Side-chain changes in a minibinder against a Staphylococcus PemK/MazF toxin

The binder covers a stretch of loops and a neighbouring helical face on its target, a PemK/MazF family toxin from a Staphylococcus type II toxin-antitoxin system. All structures here are modelled, and all effects on binding are computed from them rather than measured.

Target sequence: MKHKGVKSMIKQFDIISVNHDDYFIVVSNNLVNQNSDTIWVMPITSNEQKYVTDILLVTKKNIIKGIIDTTQISHLIIEQCNYKVLDHAQPRIYKAIVDAIEAHIEIL

Starting binder, 72 residues: MSELEKIKEAYEFFDKNADTLQENKEEALEYLKEFGITDEDIKYAKEWLEGIGGVYNLVAALEQEIEKRENQ

Folding the sequences together gives this model.
């Protein structure tokens, strides 16, 4: 069984850049991140609120600003992208991020 | 009191009390009004507070506005 060091380094709620242009927050949990070639992410966009599910990003290093657009969940195949871990979301917004994701998939 | 001082006092209050106010957004909205925070101070202040992020959205918005004004 192989675990690539790069996959073990990505953590839930890390803020990453992809191709130097786009910022994302990692939302898949660390068990998934360590055992799968695929992670789940949401884009960081401008500070202009559009939806009640928008979460204003608060990070540990305070170097990445913007809104987590929880309507745009997607996947990344780690071996196929050039990424850098830049920052990490503060714990105080974790529940709000999860609640926003759950709101999109709630059975009505 | 200056506009920046008003924003800083609001930030400190909401940041200190965020966990409690997150569970009572009606009370948080009343405090927002009592501080006199308007859309000229914080764009979308009420909307940030009323969304799922709640008080944590508002605290982040206040912090960012303080940083912006102090760097002018």

Initially, binder Y44, W48 and A60 lie against the target's loops, while Y56 meets helical target R92. Each variant is made from the best design so far, called the parent. Target residues are labelled as such; all others belong to the binder.

1. A45I/E47N/A60T is predicted to improve binding and becomes the parent. In helix 4, T60 keeps alanine's contact with target L56, adds target V58 and hydrogen-bonds to target R92. Threonine's methyl and hydroxyl plausibly suit this mixed surface, although the change is not isolated. I45 makes no steady contact, and N47 loses a backbone hydrogen bond to target Q49. Target R92 gains packing from V59 but loses its salt bridge with D15.

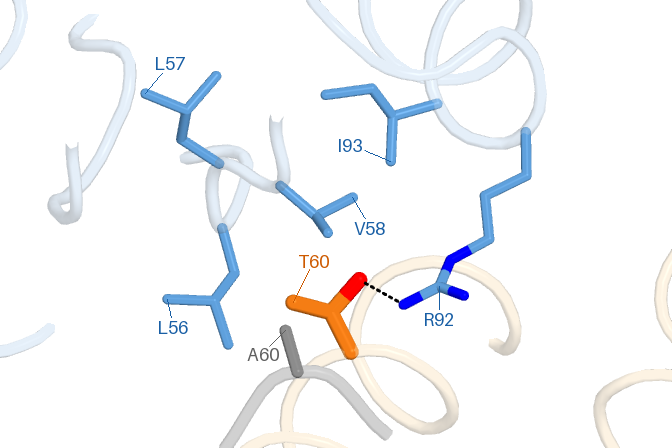
A60T beside target L56, V58 and R92, with the old side chain gray, the new one orange and target residues blue. Dashes in these pictures mark polar contacts in a single prediction; the text counts only contacts that most of the models share.

2. For I52K/E63K/E67Y, the predicted effect is strongly negative. No reliable binding pose emerges. The parent's loop residue I52 rests against target V52, T53, D99 and A100, while E63 and E67 pair with target R92 and K65. Charging a packed position and removing both acids probably works against this surface.

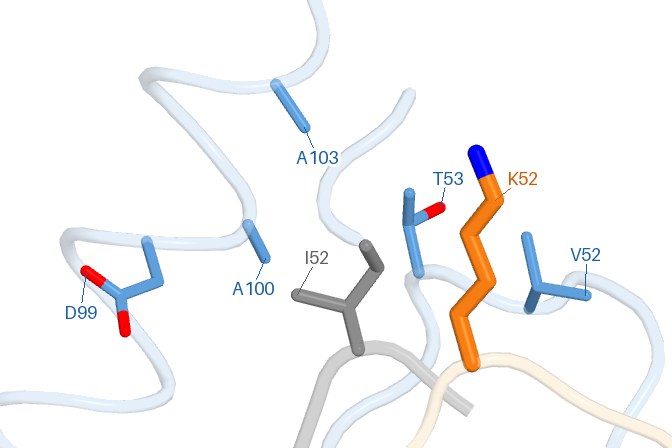
I52K, laid onto the parent's pose, near target V52, T53, D99 and A100.

3. D15K/W48Q/G51V is predicted to be very harmful. The model cannot place this binder confidently. In the parent, D15 and G51 are peripheral, but W48 in helix 3 spans target Q49, D54, L56 and I67, an area glutamine is unlikely to cover.

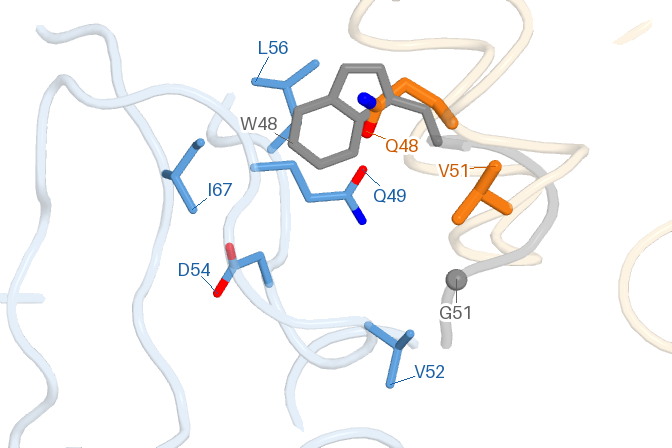
W48Q/G51V, laid onto the parent's pose, near target Q49, V52, L56 and I67.

4. D15N/I52V/N57T is predicted to impair binding severely. Its pose is uncertain. Valine shortens the packed I52 side chain, and threonine may not reach the backbone of target D54 and L56, where N57 forms hydrogen bonds.

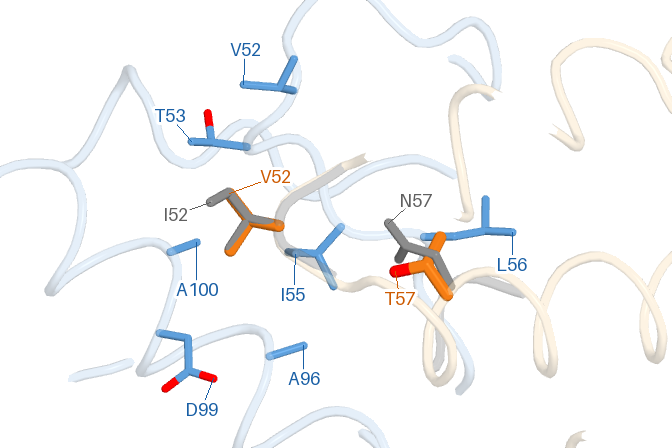
I52V/N57T with target V52, T53, L56 and A100.

5. The predicted effect of W48N/E63K is strongly negative. No dependable complex results. Likely causes are the loss of the broad tryptophan ring and a positive charge where E63 paired with target R92.

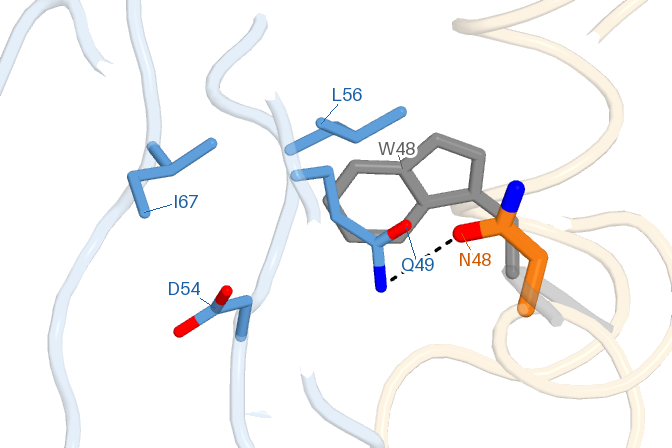
W48N with target Q49, D54, L56 and I67.

6. Y11F/G51S is predicted to be helpful and is carried forward. Loop residue S51 packs against target V52, which glycine only grazed, while position 11 in helix 1 stays marginal to target R92. The added packing is the likelier explanation.

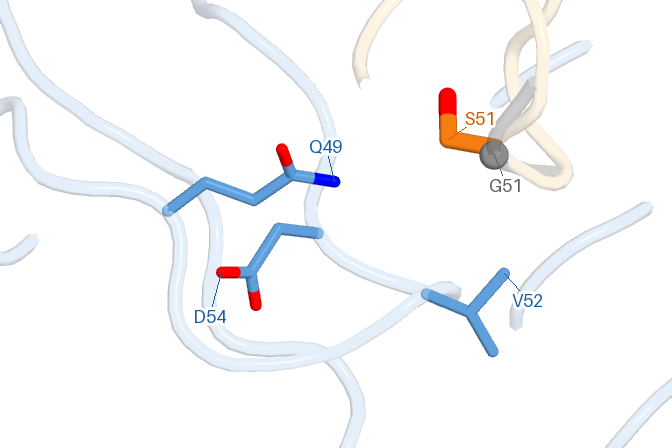
G51S with target Q49, V52 and D54.

7. Y56L/E67Q is predicted to impair binding greatly. Leucine keeps tyrosine's contact with target A96, but neutral Q67 gives up the salt bridge to target K65 and the hydrogen bond to target N62. T60 also loses its bond to target R92, so the damage appears mainly polar.

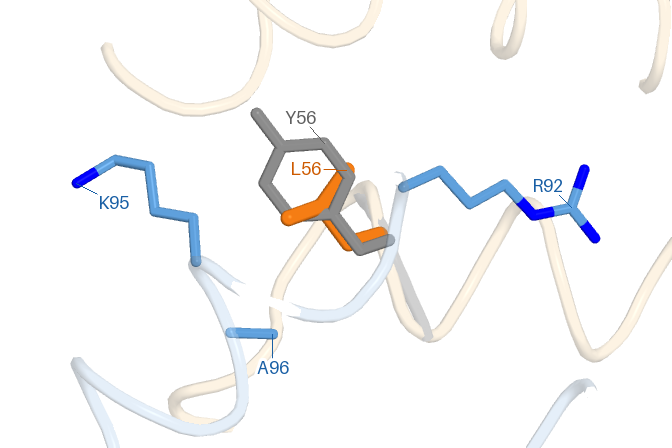
Y56L with target R92, K95 and A96.

8. F11L/G53P has a strongly negative predicted effect. L11 makes no steady contact. Proline gains packing against target I55, but W48 parts from target D54, and I52 from target D99 and A100. Replacing flexible glycine with a rigid ring may distort the binder's loop.

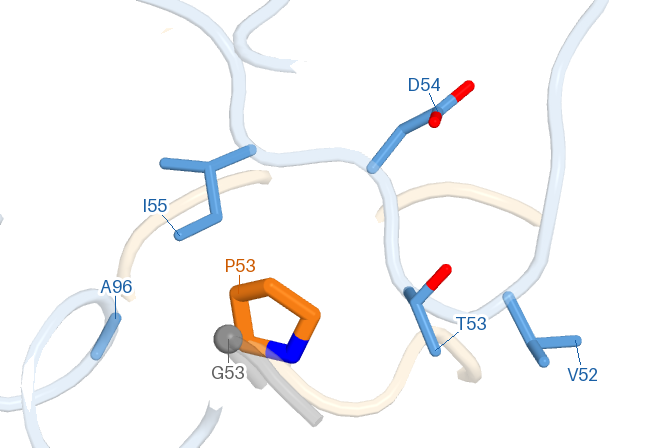
G53P with target D54, I55 and A96.

9. N47K/E50I/N57L is predicted to be very harmful. The binder finds no convincing pose. N47 and E50 only skim the target in the parent, so suspicion falls on leucine, which cannot reproduce the side-chain hydrogen bonds from N57 to the target backbone.

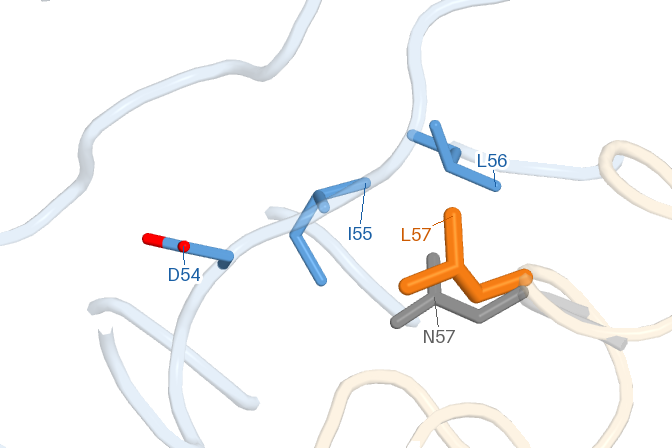
N57L, laid onto the parent's pose, near target D54, I55 and L56.

10. With K43V/S51A, the predicted effect is strongly negative. Placement becomes unreliable. Valine cannot keep the salt bridge from loop residue K43 to target E48, and alanine removes the serine hydroxyl beside target V52; either loss could matter.

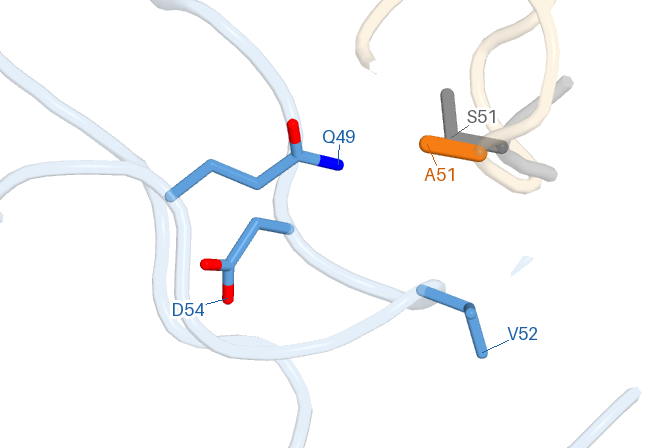
S51A with target Q49, V52 and D54.

11. W48Y/A61G/E67R is predicted to impair binding severely. With no trustworthy pose, the reasons are conjectural: tyrosine offers less surface than W48, glycine may loosen helix 4, and arginine puts a positive charge where E67 paired with target K65.

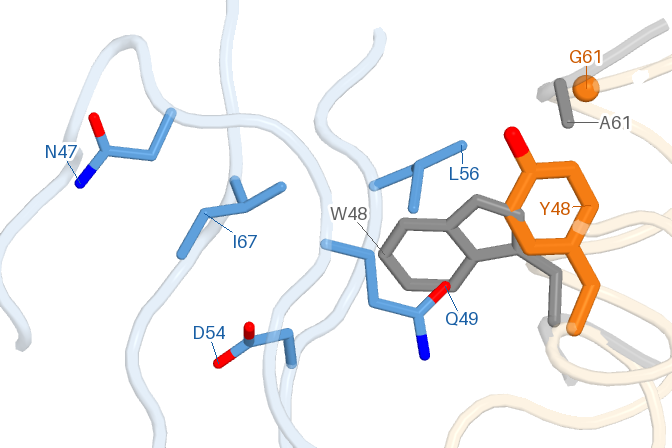
W48Y/A61G with target Q49, D54, L56 and I67.

12. D15Q/Y56W is predicted to be harmless but no better, and the parent stays. Q15 gains a hydrogen bond to target R92, and the ring at 56 shifts from target A96 to that arginine, which loses its contact with V59. These gains and losses may cancel.

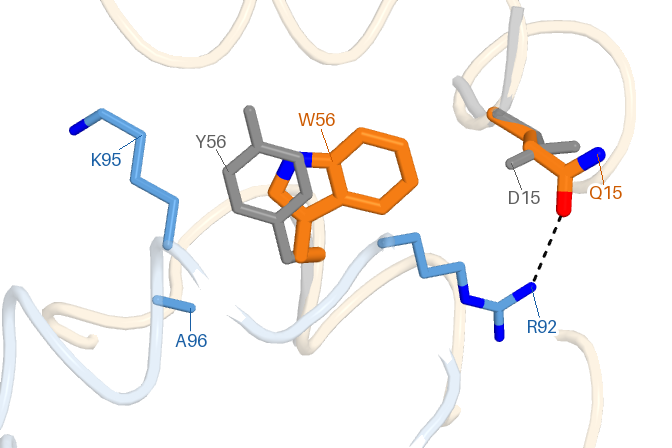
D15Q/Y56W with target R92, K95 and A96.

13. The predicted effect of W48Y/V59M is negative. Y48 retains target Q49 and L56 but not target D54 and I67, suggesting that this patch prefers the larger ring. M59 meets target R92 as valine did, and Y56 moves there from target A96.

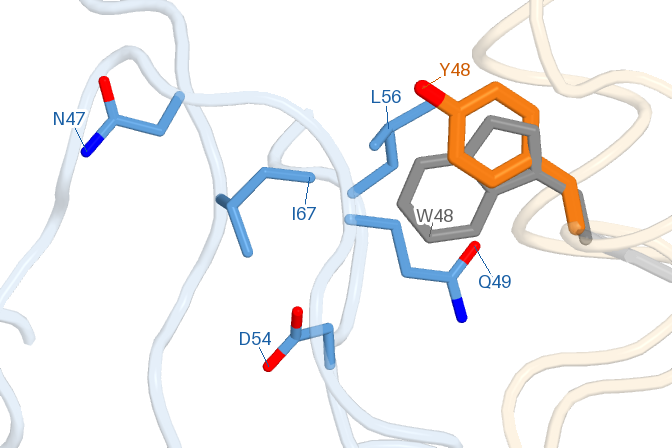
W48Y with target Q49, D54, L56 and I67.

14. N47Y/S51L/Q64W is predicted to be very harmful. Y47 now packs against target Q49, and L51 keeps target V52. W64 meets target L56 and G66 and hydrogen-bonds to the backbone of target L57. Despite these and other new contacts, W48 loses target D54 and I52 loses target A100, so the added bulk may unseat the central residues.

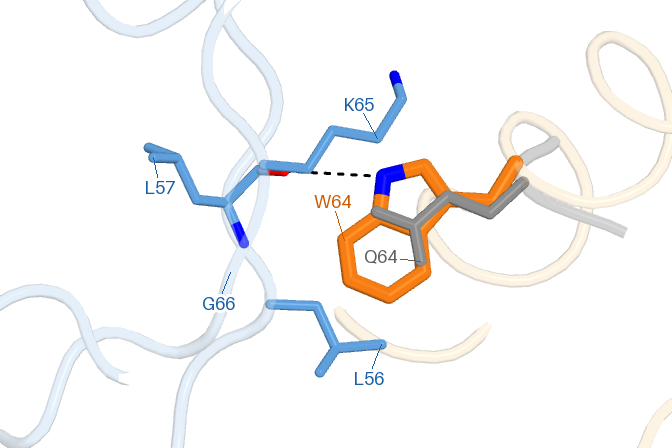
Q64W with target L56, L57, K65 and G66.

15. Y56R/T60A is predicted to impair binding greatly. Alanine keeps target L56 but forfeits target V58 and the hydrogen bond to target R92. R56 leaves target A96 for that same arginine, possibly bringing charge repulsion, and V59 loses its packing there.

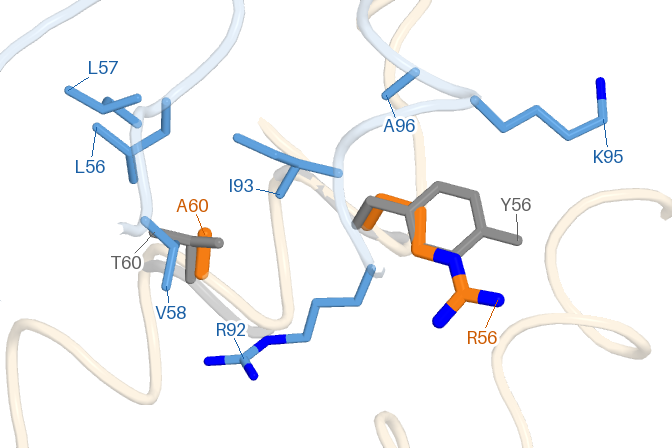
Y56R/T60A with target L56, V58, R92 and A96.

16. F11L/Q64N has a positive predicted effect and becomes the parent. The shorter amide of N64, in helix 4, hydrogen-bonds to target K65, which glutamine only brushed. L11 has no steady contact, so this bond is the likelier cause. The tolerance of F11L here also points to G53P as the problem in variant 8.

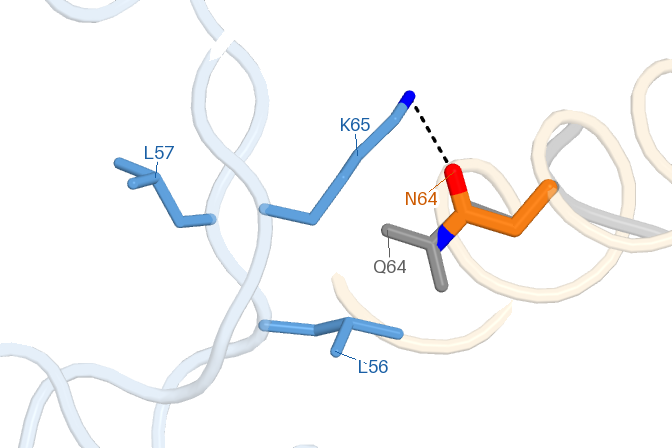
Q64N with target L56, L57 and K65.

17. For Y44R/N47E, the predicted effect is strongly negative. Loop residue Y44 both packs against and hydrogen-bonds to target E48, whereas arginine hardly engages it despite the complementary charge. E47 stays peripheral, and I52 loses target D99 and A100. Fit may matter more than charge here.

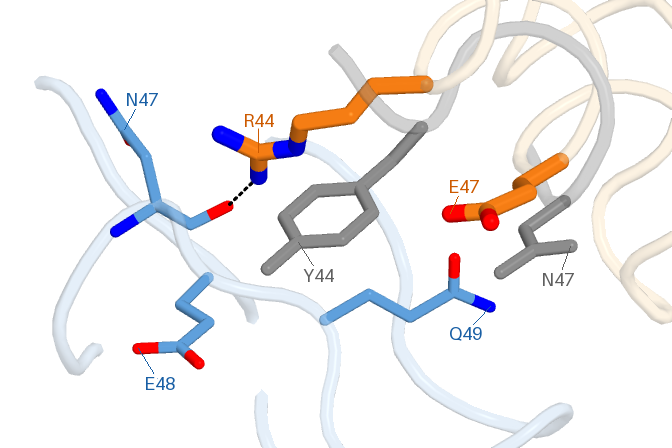
Y44R/N47E with target N47, E48 and Q49.

18. E50D/I52L is predicted to be harmful. Position 50 remains marginal. Leucine keeps the backbone hydrogen bond with target V52 and the contact with target A100, but trades target D99 for target T53, while S51 loses its packing. Isoleucine's branching may fit this loop better.

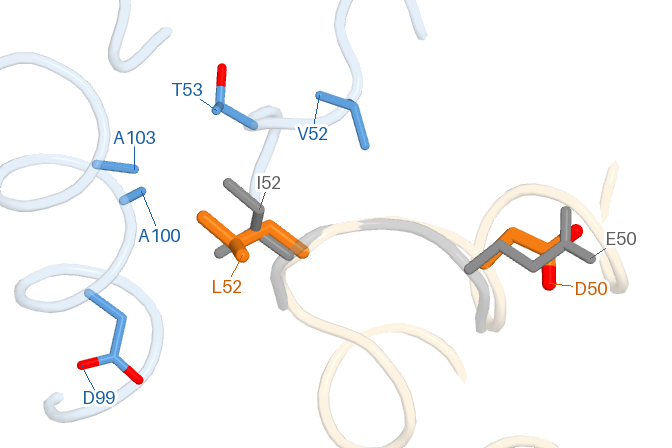
E50D/I52L with target V52, T53, D99 and A100.

19. A61R/E67R is predicted to impair binding. R61 gains packing against target L56, but R67 replaces a salt bridge and a hydrogen bond with a like charge near target K65, which probably outweighs that gain.

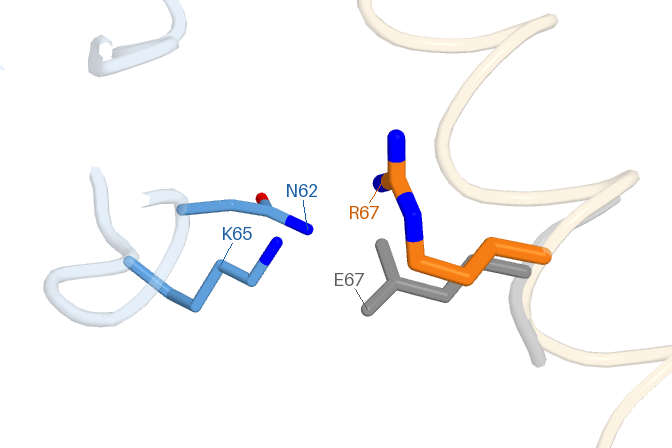
E67R with target N62 and K65.

The best design is variant 16, which carries Y11L/A45I/E47N/G51S/A60T/Q64N relative to the start. It is predicted to bind far better than the starting binder, and its interface is modelled with confidence.

Final sequence: MSELEKIKEALEFFDKNADTLQENKEEALEYLKEFGITDEDIKYIKNWLESIGGVYNLVTALENEIEKRENQ

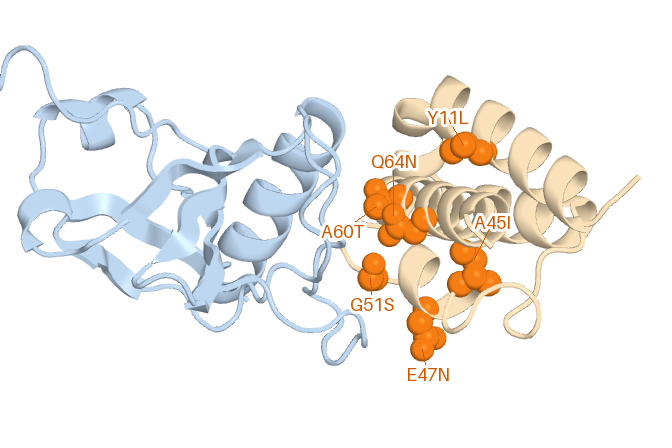
The final complex, with the target pale blue, the binder pale orange and side chains that differ from the start as orange spheres.

Because every variant combines changes, preferences at single positions remain inferences. At the centre, the predictions favor a broad aromatic, W48, across target Q49, D54, L56 and I67. They also favor a branched hydrophobic residue, I52, which packs against target D99 and A100 while its backbone pairs with target V52. Nearby, they favor tyrosine at 44 against target E48, a small serine at 51, and an amide at 57 that bonds to the target backbone.

Along the rest of helix 4, the predictions favor compact side chains and acids: V59, T60 and E63 around target R92, and N64 and E67 at target K65. They disfavor positive charges facing those basic residues, smaller side chains at 48, proline at 53, and added bulk that gains peripheral contacts at the expense of W48 and I52.